# A minibinder against a cyanovirin-N domain protein

The starting design is a helical minibinder of 74 residues that rests its third and fourth helices against the strands of its target, a cyanovirin-N domain-containing protein from Cordycipitaceae. All structures and binding outcomes here are computed, not measured.

Target sequence: MHFTTHLLAALAASAGAVSASAQCSNFLGSCSGMELRFLGDNGGEPWLHANGGCGDNNGGKSYGFFDLNSKFTNHNGNLAQSDEGGFGHSCRNIRYENGVLTAECGDNNGGTPTTSINLNEYICNINGQLECF

Starting binder sequence: MLTKEERRKAIVAAHKSGKFDEISDEIVENVVILTKGMTLKQKKDELERLMKRGGLNFEQVEKLYKEVKKKWAQ

On binder helix 4, Phe58, Val61 and Tyr65 cover a patch formed by target Leu39, Trp47 and Phe65, while Glu62 and Lys69 form salt bridges with target Arg37 and Glu45, respectively. Helix 3 brings Glu48 and Met51 to the same patch, along with Lys41, Lys44 and Lys52, which make polar contacts around it. In the connecting loop, binder Asn57 lies against target Tyr63. Each trial makes one or two replacements in the reference, meaning the best design so far, and is judged against it.

## The helices over target Trp47 and their connecting loop

Trial 1. In the event of Y65L, predicted affinity for the target falls sharply. Binder Tyr65 lies against target Leu39, Glu45 and Trp47 and hydrogen-bonds to that glutamate. With leucine, the binder cannot be placed reliably. Leucine is hydrophobic but shorter and without a flat ring, so it may cover too little of this surface.

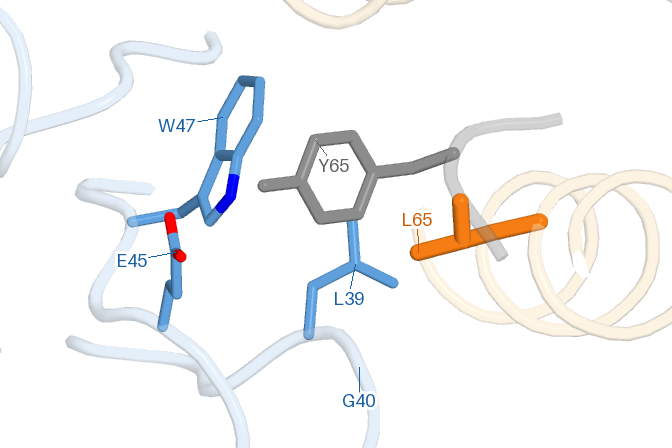
Y65L beside target Leu39, Gly40, Glu45 and Trp47, with the old side chain in gray, the new one in orange and target residues in blue. The close-ups each come from a single predicted structure, whose polar contacts are dashed; the text counts only contacts that most of the models share.

Trial 2. Entry for the E48N variant. Predicted verdict: severely impaired binder. Binder Glu48, on helix 3, touches target Trp47 and Asp67 and hydrogen-bonds to the latter's backbone, despite their like charges. Asparagine removes the repulsion, yet no dependable complex emerges. A plausible reading is that the shorter side chain cannot reach across target Trp47.

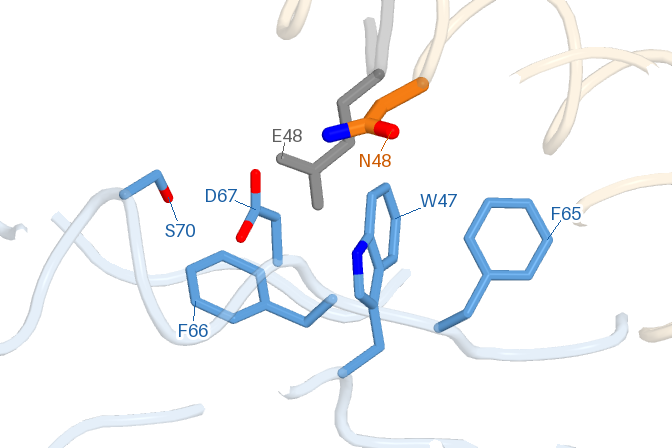
E48N with target Trp47, Phe65, Phe66, Asp67 and Ser70.

Trial 3. D45L with L56Q is annotated as a much worse binder in prediction. Binder Asp45 on helix 3 only grazes target Ser70, and binder Leu56 in the loop only grazes target Tyr63 and Phe65, but the variant has no settled binding position. Those light contacts hardly explain the loss. The leucine may support the binder's own loop, though the two replacements cannot be separated.

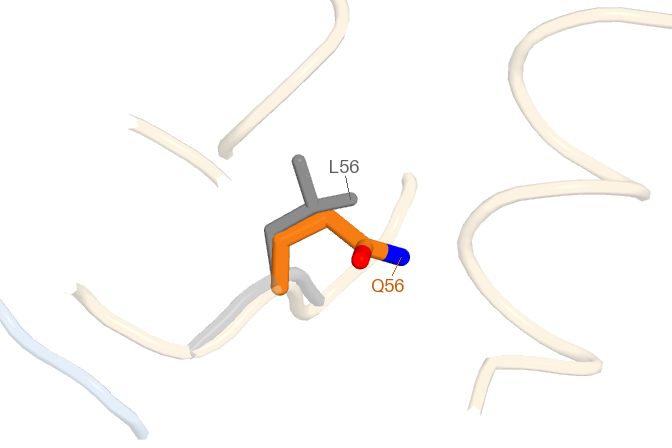
L56Q, with the variant laid onto the reference pose.

## Binder positions off the contact surface

Trial 4. For the binder in complex with the target, V28A is computed to be an affinity-enhancing change. Position 28 is on binder helix 2, where neither valine nor alanine keeps contact with the target. The contacts therefore offer no explanation, although a smaller side chain might alter how the helices settle together. V28A is carried forward in the new reference.

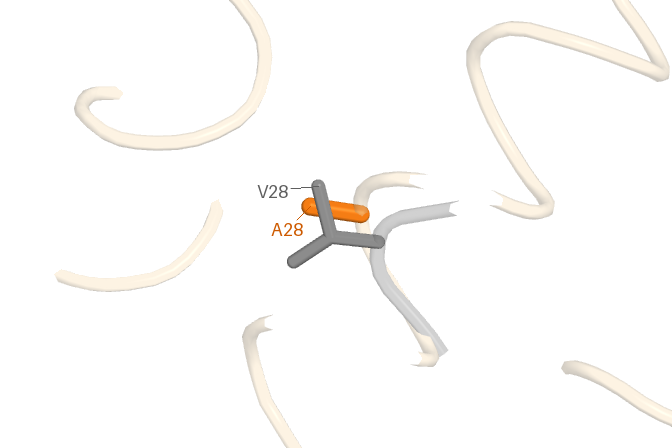
Close-up of V28A in the binder.

Trial 5. R49K is expected to leave the binder holding the target about as tightly as before. Although it sits on helix 3, binder residue 49 has no lasting target partner in either form. The replacement also preserves a long, positively charged side chain, which probably makes it easy to tolerate. The reference keeps Arg49.

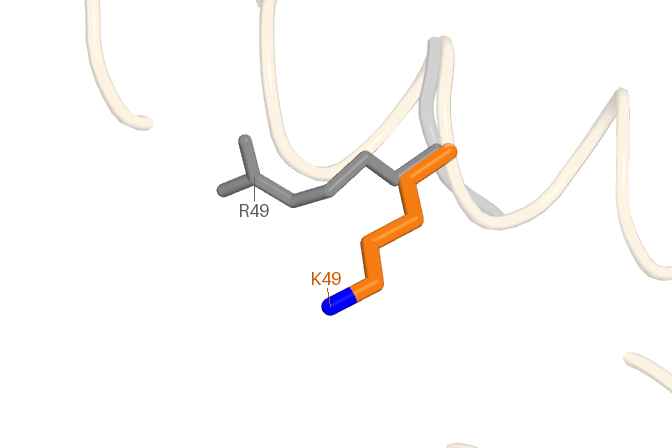
Close-up of R49K in the binder.

Trial 6. The modelled effect of K36E on binding is negative. This binder loop position does not engage the target steadily before or after, but elsewhere binder Tyr65 loses its packing against target Glu45. Reversing the charge may shift the binder or make it less suited to a site with several acidic residues. The replacement is dropped.

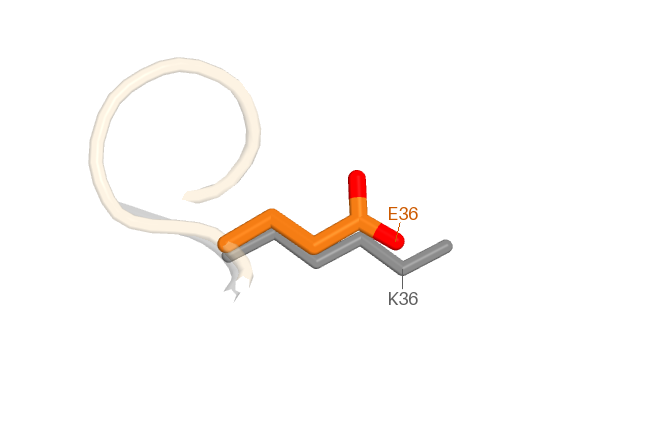
Close-up of K36E in the binder.

## The loop at target Tyr63 and the flanking helices

Trial 7. With N57F, affinity for the target is predicted to decrease greatly. Binder Asn57 rests against target Tyr63, and phenylalanine does the same. Pairing two aromatic rings can be favorable, so the contact alone does not account for the result. Asparagine readily adopts turn conformations that most residues find strained, and the loop may depend on this.

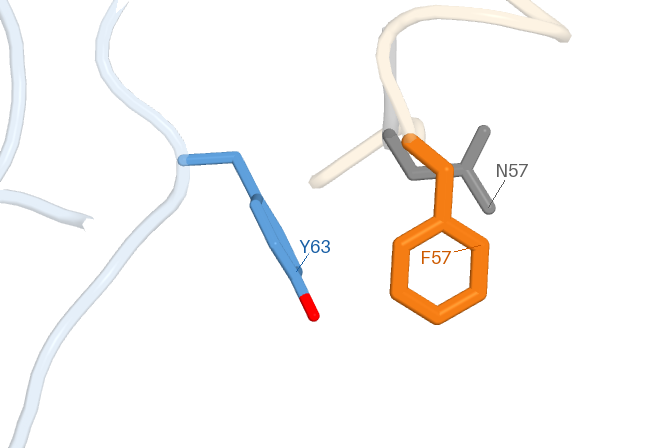
N57F next to target Tyr63.

Trial 8. Entry for K41R with E62A. Computed verdict: impaired binder. On helix 3, binder Lys41 hydrogen-bonds to the backbone of target Ser70 and Asp83 and leans on target Glu84, whereas arginine bonds to the backbone of target Asp83 and Glu84. On helix 4, binder Ala62 gives up the salt bridge to target Arg37 and scarcely reaches target Leu39. Binder Glu59 picks up a bridge to that arginine, apparently without making up the difference. Either replacement could be responsible.

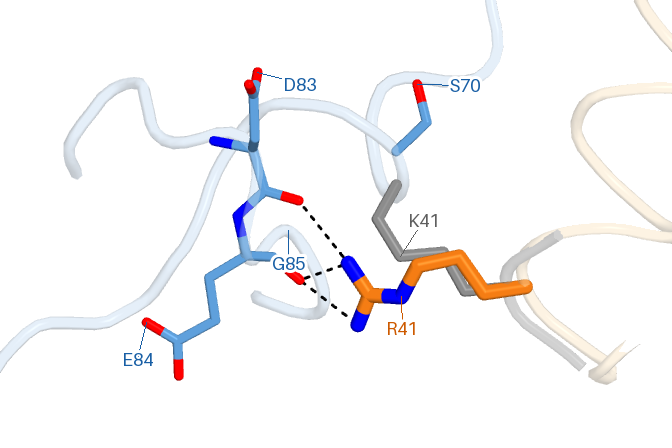
K41R with target Ser70, Asp83, Glu84 and Gly85.

Trial 9. The annotation for N57I reads: predicted to be a worse binder. Isoleucine keeps the contact with target Tyr63, as phenylalanine does, and the setback is smaller. Two different hydrophobic side chains now trail asparagine while touching the same partner, which suggests that polarity or backbone preference matters more here than added nonpolar surface.

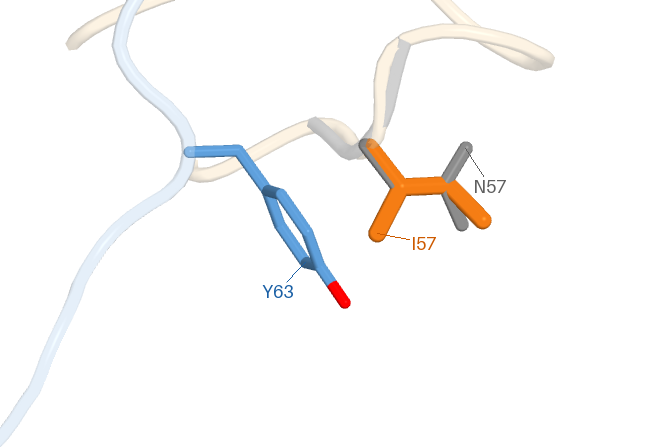
N57I next to target Tyr63.

Trial 10. In the modelled complex, V61Y is a strongly affinity-reducing change. Binder Val61, on helix 4, fits against target Trp47 and Phe65 in the middle of the interface. The tyrosine variant finds no trustworthy pose. The likely cause is crowding, since a space that suits valine may have no room for a ring and its hydroxyl.

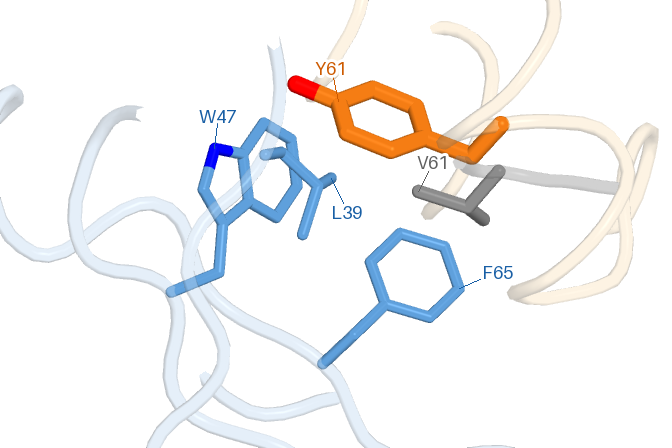
V61Y laid onto the reference pose, with target Leu39, Trp47 and Phe65.

Trial 11. G55V is predicted to leave the binder holding the target far less tightly. Binder Gly55 only brushes target Tyr63, yet with valine the placement of the binder becomes uncertain. Glycine allows backbone angles that a branched residue resists, so the replacement may distort the turn between the two contact helices.

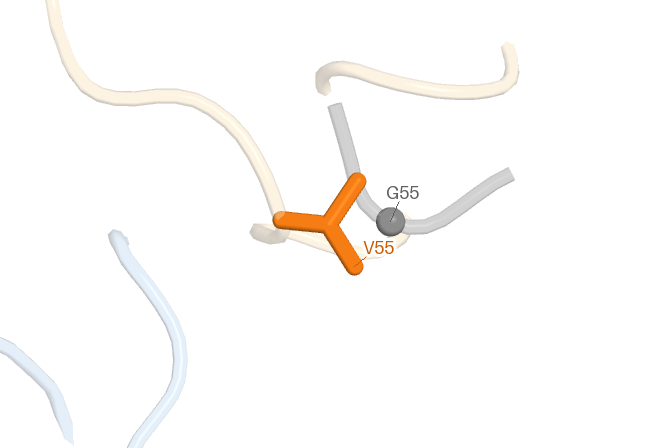
Close-up of G55V in the binder.

## Around target Glu45 and Asp67

Trial 12. The computed effect of K69L on binding is about neutral. Binder Lys69 on helix 4 forms a salt bridge with target Glu45, while leucine makes only glancing contact with target Gly40. Binder Tyr65 also loses its packing against target Glu45. The bridge seems dispensable, perhaps because binder Lys44 pairs with the same glutamate. The reference still carries V28A alone.

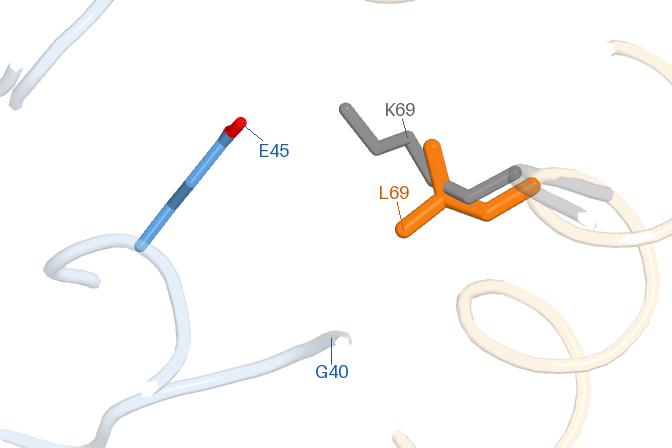
K69L with target Gly40 and Glu45.

Trial 13. In the event of E48M together with Y65W, predicted affinity increases. Binder Met48 keeps the contacts with target Trp47 and Asp67 and adds target Phe66. It loses the backbone hydrogen bond but also removes a negative charge beside target Asp67. Binder Trp65 still covers target Leu39, Glu45 and Trp47, without the hydrogen bond to Glu45 or the contact with target Gly40 that tyrosine makes in the reference. Elsewhere, binder Asp45 gains a hydrogen bond to target Ser70, and binder Met51 loses contact with target Trp47.

Relief of repulsion and broader nonpolar cover plausibly outweigh the lost bonds, but neither replacement is tried alone, so the credit belongs to the pair. Both join V28A in the new reference.

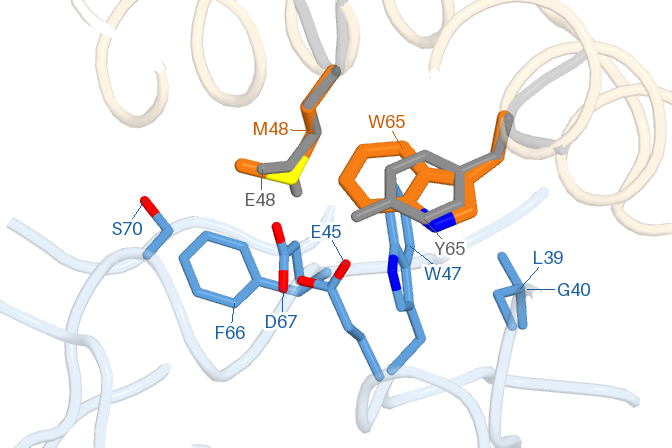
E48M and Y65W with target Leu39, Gly40, Glu45, Trp47, Phe66, Asp67 and Ser70.

Trial 14. Entry for M48F with L56M. Predicted verdict: greatly impaired binder. Binder Met48 lies along target Trp47, Phe66 and Asp67, while binder Leu56 skims target Tyr63 and Phe65. No reliable arrangement is found for the variant. A rigid ring may not fit where methionine can bend, or the loop may need its leucine, which is also replaced in trial 3.

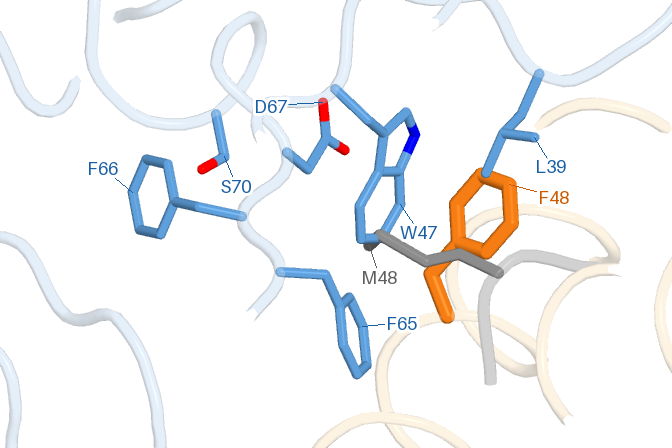
M48F with target Leu39, Trp47, Phe65, Phe66, Asp67 and Ser70.

## Across the target strands, from Leu130 to Arg37

Trial 15. For the binder on its target, K52N is modelled as a strongly affinity-reducing change. In the current reference, Lys52 on helix 3 lies against target Phe65 and Gln129, hydrogen-bonds to the backbone of target Leu130 and forms a salt bridge with target Glu131. The asparagine variant has no well-defined pose. It probably lacks both the reach and the charge that these contacts require.

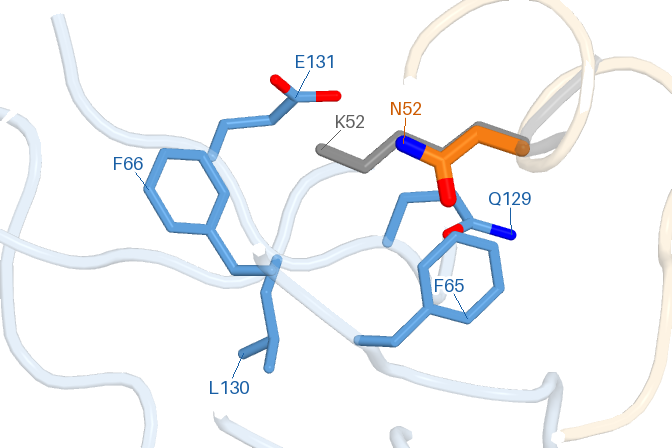
K52N laid onto the reference pose, with target Phe65, Phe66, Gln129, Leu130 and Glu131.

Trial 16. F58Y is expected to leave the binder bound much less tightly. Binder Phe58 on helix 4 nestles among target Arg37, Leu39, Trp47, His49 and Phe65. Tyrosine hydrogen-bonds to target Arg37 and touches target His49 and Tyr63, but loses the hydrophobic trio of Leu39, Trp47 and Phe65. Binder Glu62 also loses its bridge to target Arg37, while binder Lys66 meets target Gly40. The added hydroxyl appears hard to bury, and the interface seems to rearrange around it.

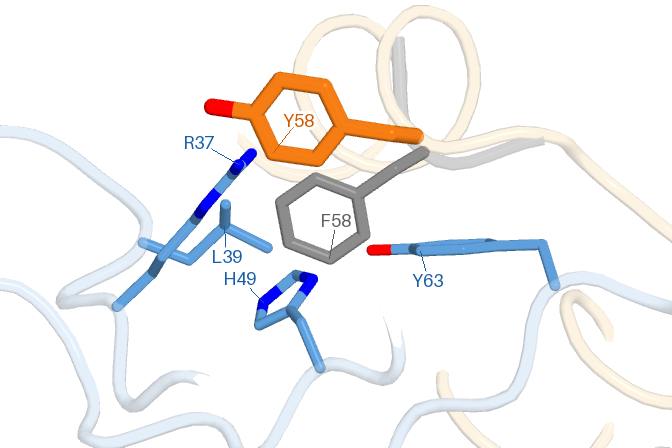
F58Y with target Arg37, Leu39, His49 and Tyr63, the old binder laid onto the new pose.

Trial 17. M48Y with G55Y is annotated as a far worse binder by computation. The reference has Met48 against target Trp47, Phe66 and Asp67 and Gly55 just within reach of target Tyr63, whereas the variant cannot be positioned with confidence. Crowding on helix 3 and strain in the loop would each fit earlier trials, and this pair does not distinguish them.

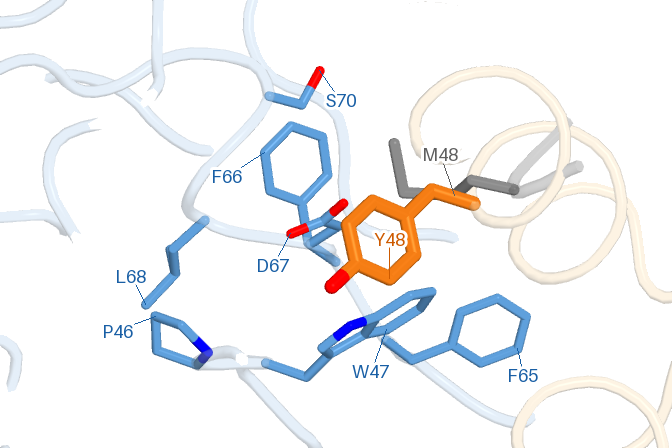
M48Y laid onto the reference pose, with target residues including Trp47, Phe66 and Asp67.

Trial 18. The predicted effect of M48V with K52V on binding is strongly negative. Two long side chains on binder helix 3, one reaching target Trp47 and Asp67 and the other target Leu130 and Glu131, become short and branched, and no convincing complex results. Lost reach, lost charge and valine's modest tendency to form helices could all contribute.

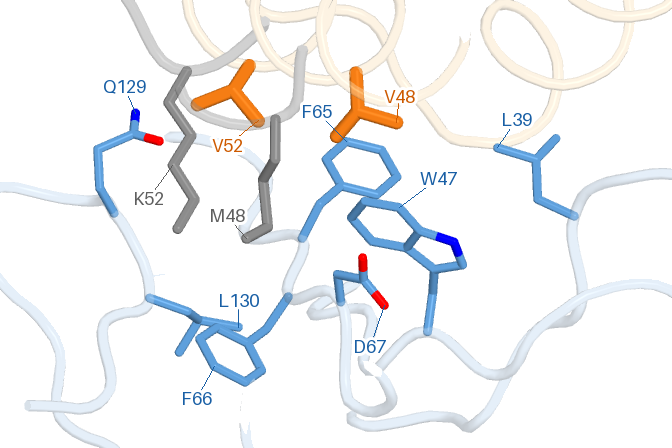
K52V and M48V with target residues including Trp47, Phe65, Asp67, Gln129 and Leu130.

Trial 19. With F58L and E62N, affinity is expected to drop steeply. The pair removes the binder ring seated among target Leu39, Trp47 and Phe65, along with the charge that pairs with target Arg37. The variant's pose is too uncertain to read new contacts from. Leucine may underfill the space left by phenylalanine, but its share of the loss is unknown.

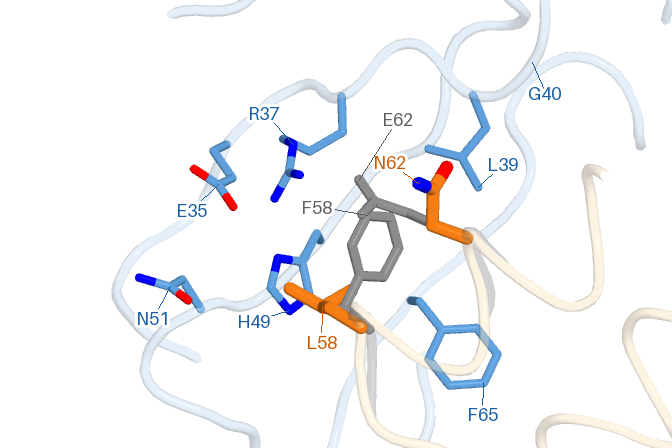
F58L and E62N laid onto the reference pose, with target residues including Arg37, Leu39, His49 and Phe65.

## What this target wants from a binder

The best design overall is the reference from trial 13, carrying V28A, E48M and Y65W. It is predicted to bind far better than the start, and its interface is modelled with confidence.

Final binder sequence: MLTKEERRKAIVAAHKSGKFDEISDEIAENVVILTKGMTLKQKKDELMRLMKRGGLNFEQVEKLWKEVKKKWAQ

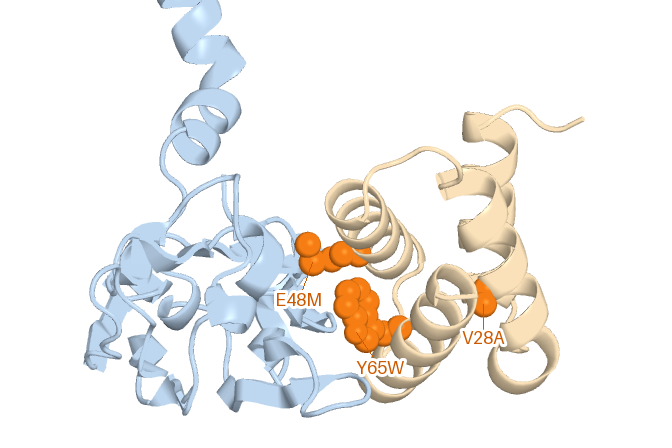
The whole final complex, with the target in pale blue, the binder in pale orange and the side chains that differ from the start as orange spheres.

The predictions favor closely fitted nonpolar cover over target Leu39, Trp47 and Phe65. On the binder, that means phenylalanine at 58, a compact valine at 61 and a large aromatic ring at 65. Position 48 appears to need a long, flexible side chain, and the best combination found is Met48 with Trp65. Binder Met51 adds contact with target Phe65.

Around this center, the predictions favor a long, positive Lys52 reaching target Leu130 and Glu131. Binder Lys41 and Glu62 are worth keeping, though their evidence comes only from paired replacements. Binder Lys44 and Lys66 bridge to target Glu45 and Asp41, respectively, but are untested, while Lys69 can give way to leucine with little predicted change. In the binder's loop, Gly55 and Asn57 are preferred, and possibly Leu56. Away from the interface, alanine is favored over valine at 28.

The changes to avoid, by these predictions, are a hydroxyl on the ring at binder position 58, a bulky ring at 61, shorter side chains at 48, 52 or 65, hydrophobic replacements at 55 or 57, and a charge reversal at 36. Rings at 48 are also suspect, although they appear only alongside other replacements.